User: The target is cytochrome b562 from Acinetobacter.

Target sequence: MKKLIISLLISGAAILTQNTMAADLDTDMWALAKNYKAFHKSENTSDALKSLDAMKFAANDAKQSVPNKLKSLAKDDVQVVGYQAGLDALIAEIDKTATLVQANQLDQAKNEAKNLLTIRDENHKKFK

Starting minibinder: SGDDDDEEEQRRKYRKFVRDLRRFIREYLRENPGFTSAEDAVDEALEEYGWEIYGLIAGWVDDDIDDDEAKRKLRKVFLEIAEEELRKQ

Predicted structure:
């Protein structure tokens, strides 16, 4: 913590958005749901990428936490590792969708984005 | 007929939201028996299925609604439905 404070004082302009303090998991889930809807309502590549970036940020932030039922488990517990892997799969699918948007294939990107819900549902099944 | 059409559309969105949320909590309570408090059931459901449940309210509320207001509207309706479903057990 002291070294981070000193680094911020020395290079403060370079650390504008690198480490947002982790929002709770509830805020991340809301952001995922809201931006998934916004992505499907988007009518241009700029708005579509903005929504996907917000989803990716929320998914990465969720990796810095765990659901309450996993909080008592060690970091190497299979359930915690599975939770992390599920979010990695979600992030990879967001990136795949974003690649289609960047290729000016917004309709195909919206169809690809349906897999985000499939991955979400599969992740829930893994946490018995 | 702007006002009438908007009001009818909003009622349709609300009915869909209530129907989908009731189906969800009914299944959730069947798979997770033993709740005696609607508040506990809603809290646990949101913890487990936050994205899915929040996705239902996104179909009902305006896109520019404040996040805390949207969550509060969801929770109010969710609690009412959960209480109704718990009484059926």
């Amino acid at each position: 913590m002291k070294k981070l404070i000193i680094s911020l004082l020395i290079s403060g302009a370079a650390i504008l958005t690198q480490n947002t303090m982790a929002a709770d998991l509830d805020t991340d889930m809301w952001a995922l749901a809201k931006n998934y809807k916004a992505f499907h309502k988007s009518e241009n590549t700029s708005d579509a990428l903005k929504s996907l970036d917000a989803m990716k940020f929320a998914a990465n932030d969720a990796k810095q936490s765990v659901p309450n039922k996993l909080k008592s488990l060690a970091k190497d517990d299979v359930q915690v590792v599975g939770y992390q892997a599920g979010l990695d799969a979600l992030i990879a699918e967001i990136d795949k969708t974003a690649t289609l948007v960047q290729a000016n294939q917004l309709d195909q990107a919206k169809n690809e984005a349906k897999n985000l819900l499939t991955i979400r549902d599969e992740n829930h099944k893994k946490f018995k | 007929s702007g006002d009438d059409d908007d009001e009818e559309e909003q009622r349709r969105k609300y009915r869909k939201f209530v129907r989908d949320l009731r189906r969800f909590i009914r299944e959730y309570l069947r798979e997770n028996p033993g709740f005696t408090s609607a508040e506990d059931a809603v809290d646990e459901a949101l913890e487990e299925y936050g994205w899915e449940i929040y996705g239902l309210i996104a179909g009902w509320v305006d896109d520019d609604i404040d996040d805390d207001e949207a969550k509060r509207k969801l929770r109010k309706v969710f609690l009412e439905i959960a209480e109704e479903e718990l009484r059926k057990q």

All structures and binding effects here are computed predictions, not measurements. How does the binder mutant A58V/K71R fare?

Model: It ranks about level with the starting design, which remains the parent sequence. V58 adds contact with the target's W30, while R71 keeps the salt bridge to target D26 and adds a hydrogen bond to T27. Binder I57 loses its contact with W30, possibly offsetting those gains.

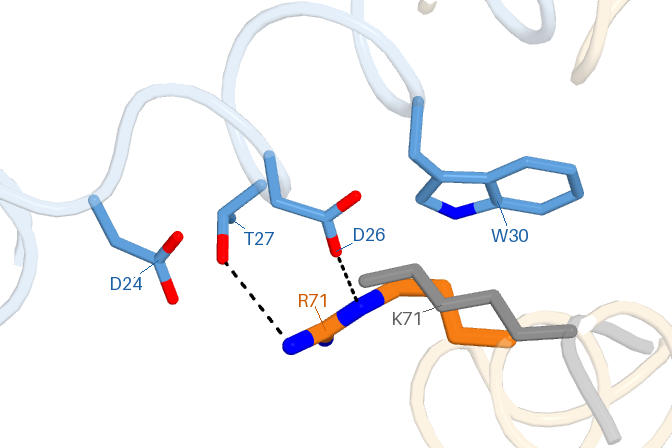
K71R beside target D26, T27 and W30, with the old side chain gray, the new one orange and target residues blue. These views use one predicted model apiece and draw its polar contacts as dashes; the text follows the consensus of the predictions, so the two can differ.

User: What about E47S?

Model: E47S ranks higher and joins the parent sequence. Serine keeps glutamate's hydrogen bonds to target N68, including to its backbone. Binder E44 now also hydrogen-bonds to N68, and binder E48 rests against target K69. The shorter side chain may let its neighbors on helix 2 settle closer.

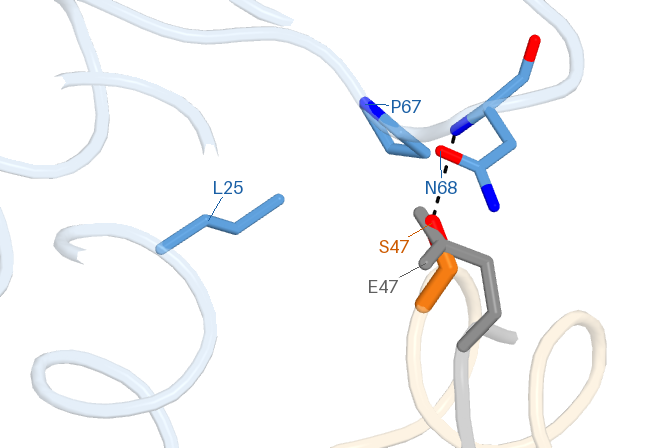
E47S with target L25, P67 and N68.

User: And V61I/D67W?

Model: This mutant ranks far lower and is dropped. On helix 3, D67 hydrogen-bonds to target W30 and pairs with K34; tryptophan touches both but makes neither bond. In the loop, I61 has no lasting target contact, and binder D63 loses its salt bridge to target K37. Lost polar pairing is a plausible cause.

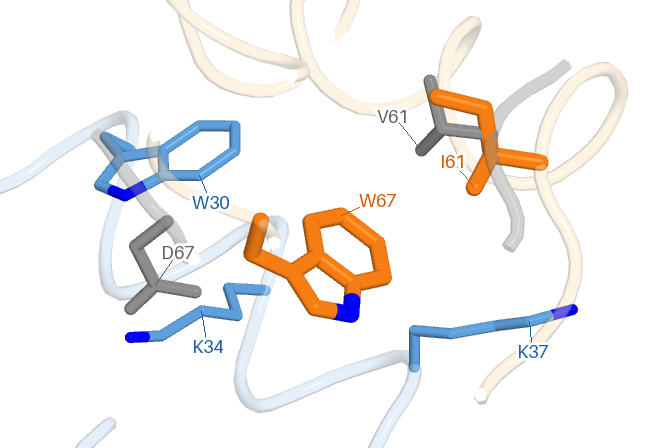
V61I/D67W near target W30, K34 and K37, with the old binder overlaid on the new pose.

User: What does E52G/D63L do?

Model: It is predicted to diminish binding sharply. In the parent sequence, E52 lies against target R120 and H124, and D63 pairs with target K37 and K41. The mutant cannot be placed reliably, so its contacts are unknown, but glycine may loosen the helix, and leucine cannot form salt bridges.

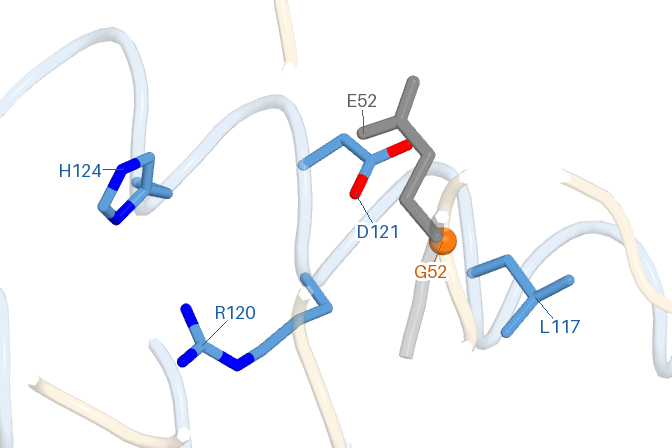
E52G with target L117, R120, D121 and H124.

User: How about G50L/E52R?

Model: It ranks far lower, again without a dependable pose. G50 just grazes target M29, so leucine may not fit, and R52 would put a positive charge near target R120. Either change could be responsible.

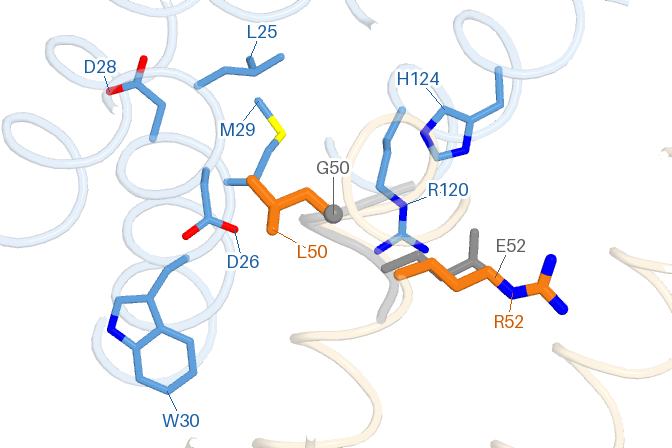
G50L/E52R overlaid on the parent sequence's pose, near target M29, R120 and H124.

User: What happens with I57K/A70Q?

Model: The pair is predicted to diminish binding greatly. I57 and A70 both sit against target W30, whereas neither replacement keeps a consistent target contact. The binder shifts, losing hydrogen bonds to target N68 and K37. Long polar side chains seem poorly suited to enclosing the W30 ring.

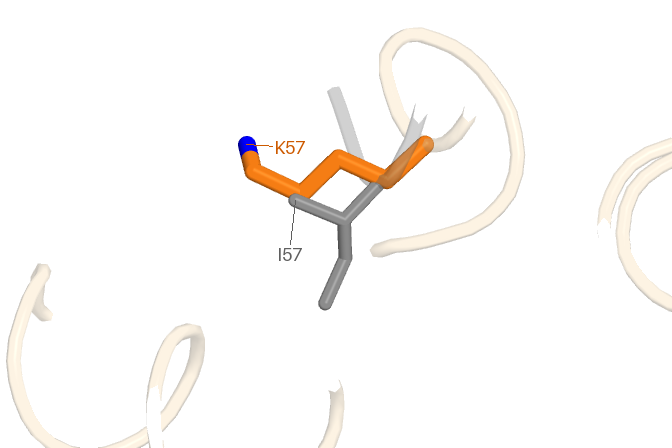
I57K, with the old binder overlaid on the new pose.

User: And E48D/K71R?

Model: The ranking hardly moves, so the parent sequence stays. Both changes preserve charge: D48 still pairs with target K69, and R71 with target D26 while lying against W30. An added backbone hydrogen bond from D48 to target H124 brings no evident benefit.

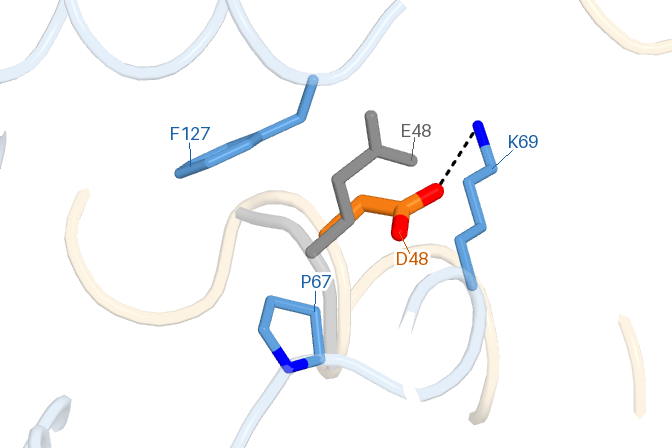
E48D with target P67, K69 and F127.

User: How does L56Y/G59D do?

Model: It is predicted to boost binding, and both changes are carried forward. Neither original residue holds a target contact, nor does Y56, and D59 only brushes target K37. Elsewhere, binder A58 and I65 gain contact with target W30, and binder K71 hydrogen-bonds to target T27. The effect may be indirect, through an adjustment of helix 2, and cannot be assigned to either change alone.

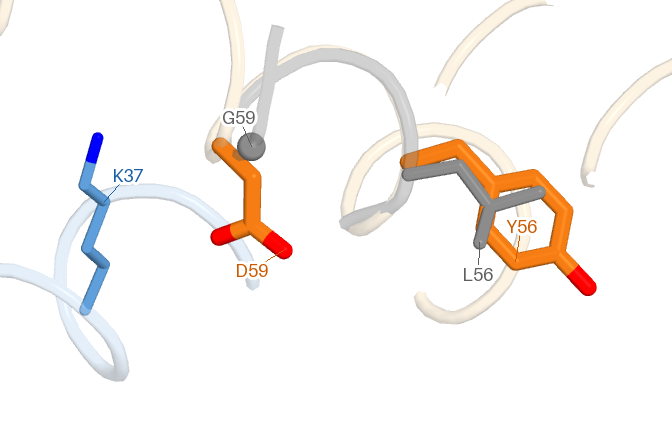
L56Y/G59D with target K37.

User: What about N32D/S47F?

Model: This one ranks far lower. Phenylalanine reaches target L25 but gives up serine's hydrogen bond to the N68 backbone. Binder E44 also lets go of N68, though it gains a salt bridge to target K69. The loop change N32D removes only a faint touch on K69, so disruption around N68 looks the likelier cause.

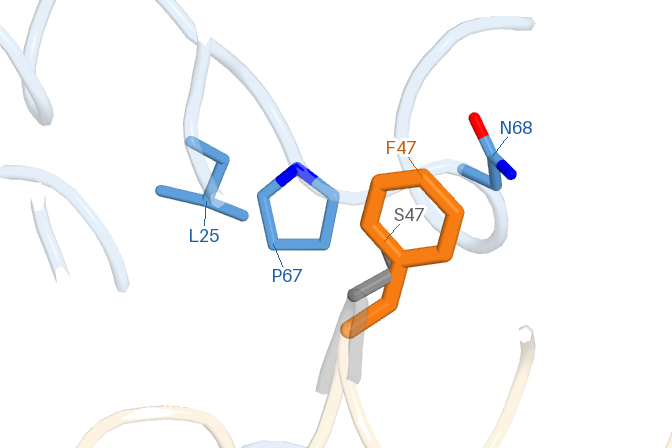
S47F with target L25, P67 and N68.

User: And A41L?

Model: Predicted binding is essentially unchanged, and A41L is not kept. Neither side chain at this helix 2 position engages the target, although binder E48 gains a backbone hydrogen bond to target H124.

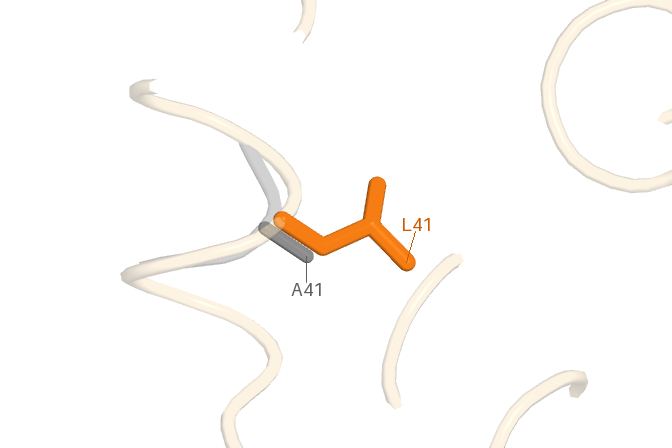
A41L on the binder.

User: What does D43R/I57V do?

Model: It ranks about the same, leaving the parent sequence in place. Position 43 only skims target N68 with either charge. V57 meets target W30 more fully than isoleucine does, suggesting that another branched hydrophobic residue is tolerated here.

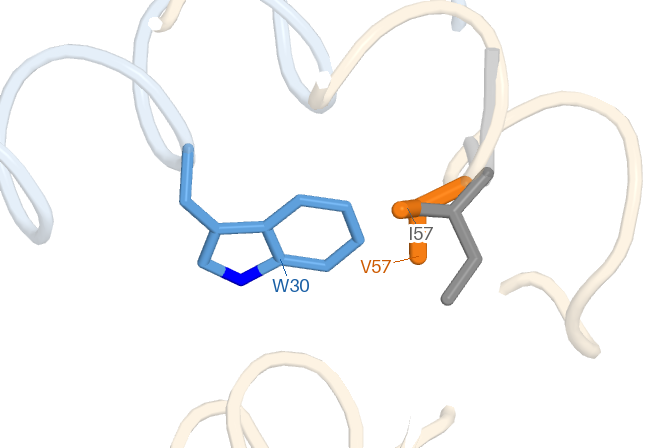
I57V with target W30.

User: How about E48A/D67N?

Model: This mutant ranks lower. A48 loses the salt bridge to target K69. N67 still hydrogen-bonds to target W30, but the salt bridge to K34 becomes a hydrogen bond. Removing these negative charges probably costs more than a new contact between binder Y49 and target K128 repays.

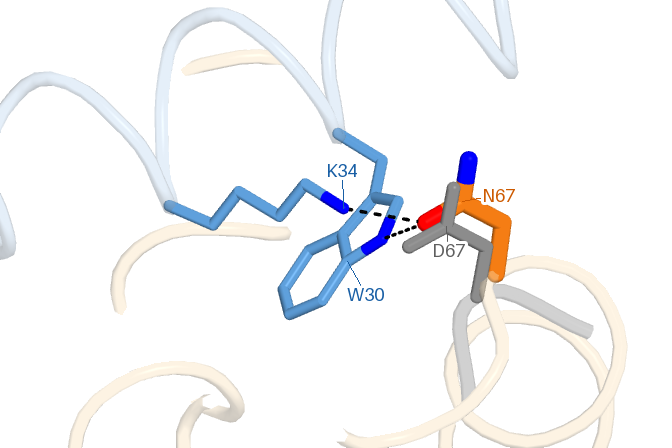
D67N with target W30 and K34.

User: And L46Y/S47A/Y49I?

Model: Together they are predicted to diminish binding substantially. A47 loses the hydrogen bond to target N68's backbone, and binder E44 detaches from N68. I49 retains little of tyrosine's contact with target H124, and binder W51 loses target L90. Position 46 stays at the fringe of target D26. The damage may have several sources.

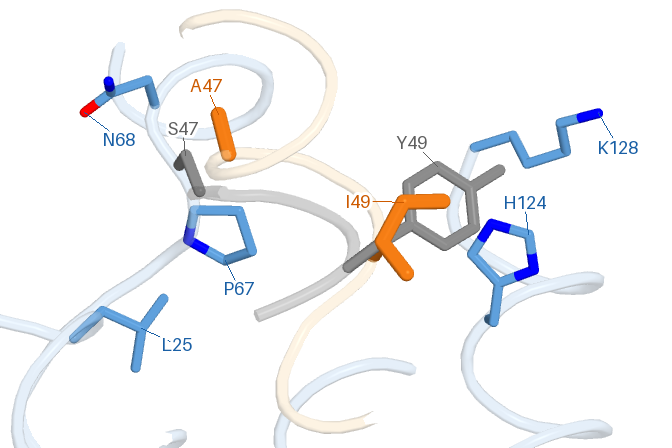
S47A/Y49I with target L25, N68, H124 and K128.

User: What happens with L46K/V61Y?

Model: It ranks lower. K46 turns a glancing contact with target D26 into a salt bridge, and Y61 makes a backbone hydrogen bond to target K37, which valine only brushes. However, binder D63 loses its salt bridge to K37, which may outweigh both additions.

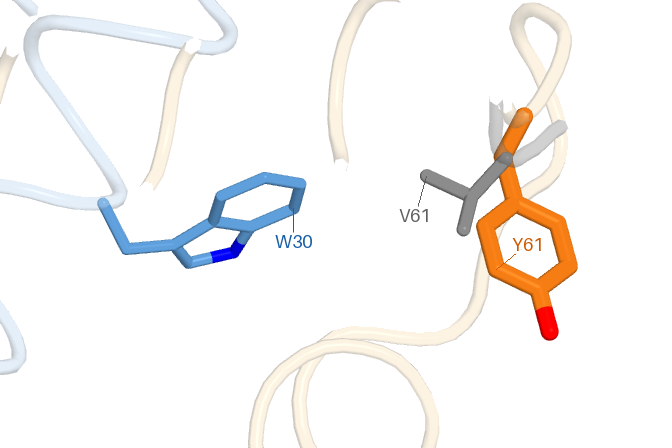
V61Y with target W30.

User: What about V42L?

Model: V42L ties roughly with the parent sequence and is not adopted. Neither valine nor leucine at this helix 2 position makes lasting contact with the target.

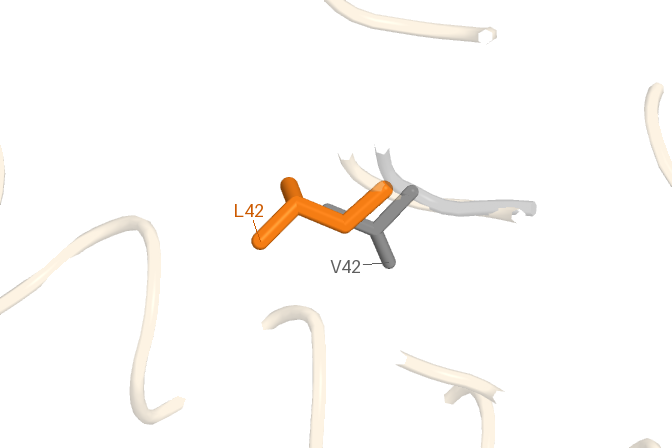
V42L on the binder.

User: And V42L/I57L/L86I?

Model: This mutant ranks higher and becomes the parent sequence. L57 rests against target W30, which I57 only grazes, although binder I65 loses contact with W30 and binder K71 its hydrogen bond to target T27. Positions 42 and 86 stay off the interface, and V42L alone is neutral. That makes I57L a plausible contributor, but it is not isolated, and the contacts do not fully explain the gain.

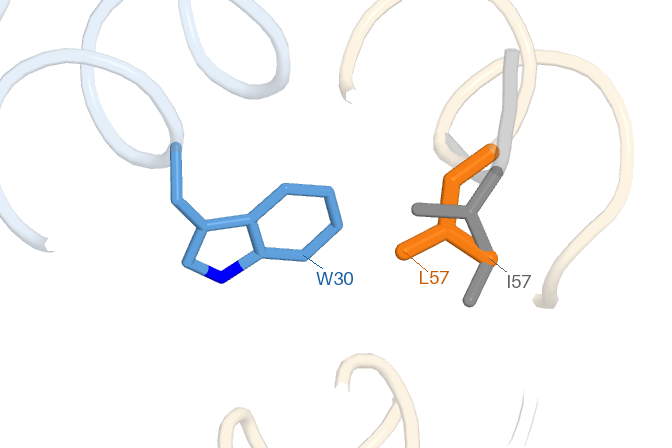
I57L with target W30.

User: Which design is best overall, and what does this target want?

Model: The best is V42L/E47S/L56Y/I57L/G59D/L86I, which ranks far higher than the start and has a confidently predicted interface.

Its sequence: SGDDDDEEEQRRKYRKFVRDLRRFIREYLRENPGFTSAEDALDEALSEYGWEIYGYLADWVDDDIDDDEAKRKLRKVFLEIAEEEIRKQ

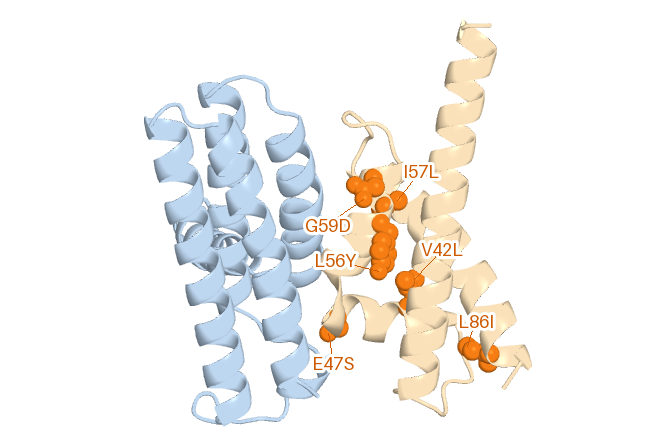
The final complex, with the target pale blue, the binder pale orange and side chains that differ from the start as orange spheres.

The predictions favor a hydrophobic center edged by polar partners. Binder W51 nestles among target L32, A33, Y36, M55, L90, L116, L117 and R120, while binder Y54 meets target D26, M29 and W30. Neither is varied, so their importance is inferred from contacts. Target W30 appears to prefer nonpolar neighbors, supplied by binder L57, A58 and A70.

Around that center, the predictions favor a small hydrogen-bonding residue at binder 47, working with E44 on target N68, and an aromatic at 49 against target H124. Acidic side chains suit binder 48, 63 and 67, facing target K69, K37 with K41, and K34 respectively. E52 is best left beside target R120, and either lysine or arginine at binder 71 pairs with target D26.

The warnings come from combined changes, so they are less certain individually: avoid bulk at binder 50, nonpolar residues at 47, long polar residues at 57 and 70, and changes that sacrifice salt bridges to the target's lysines.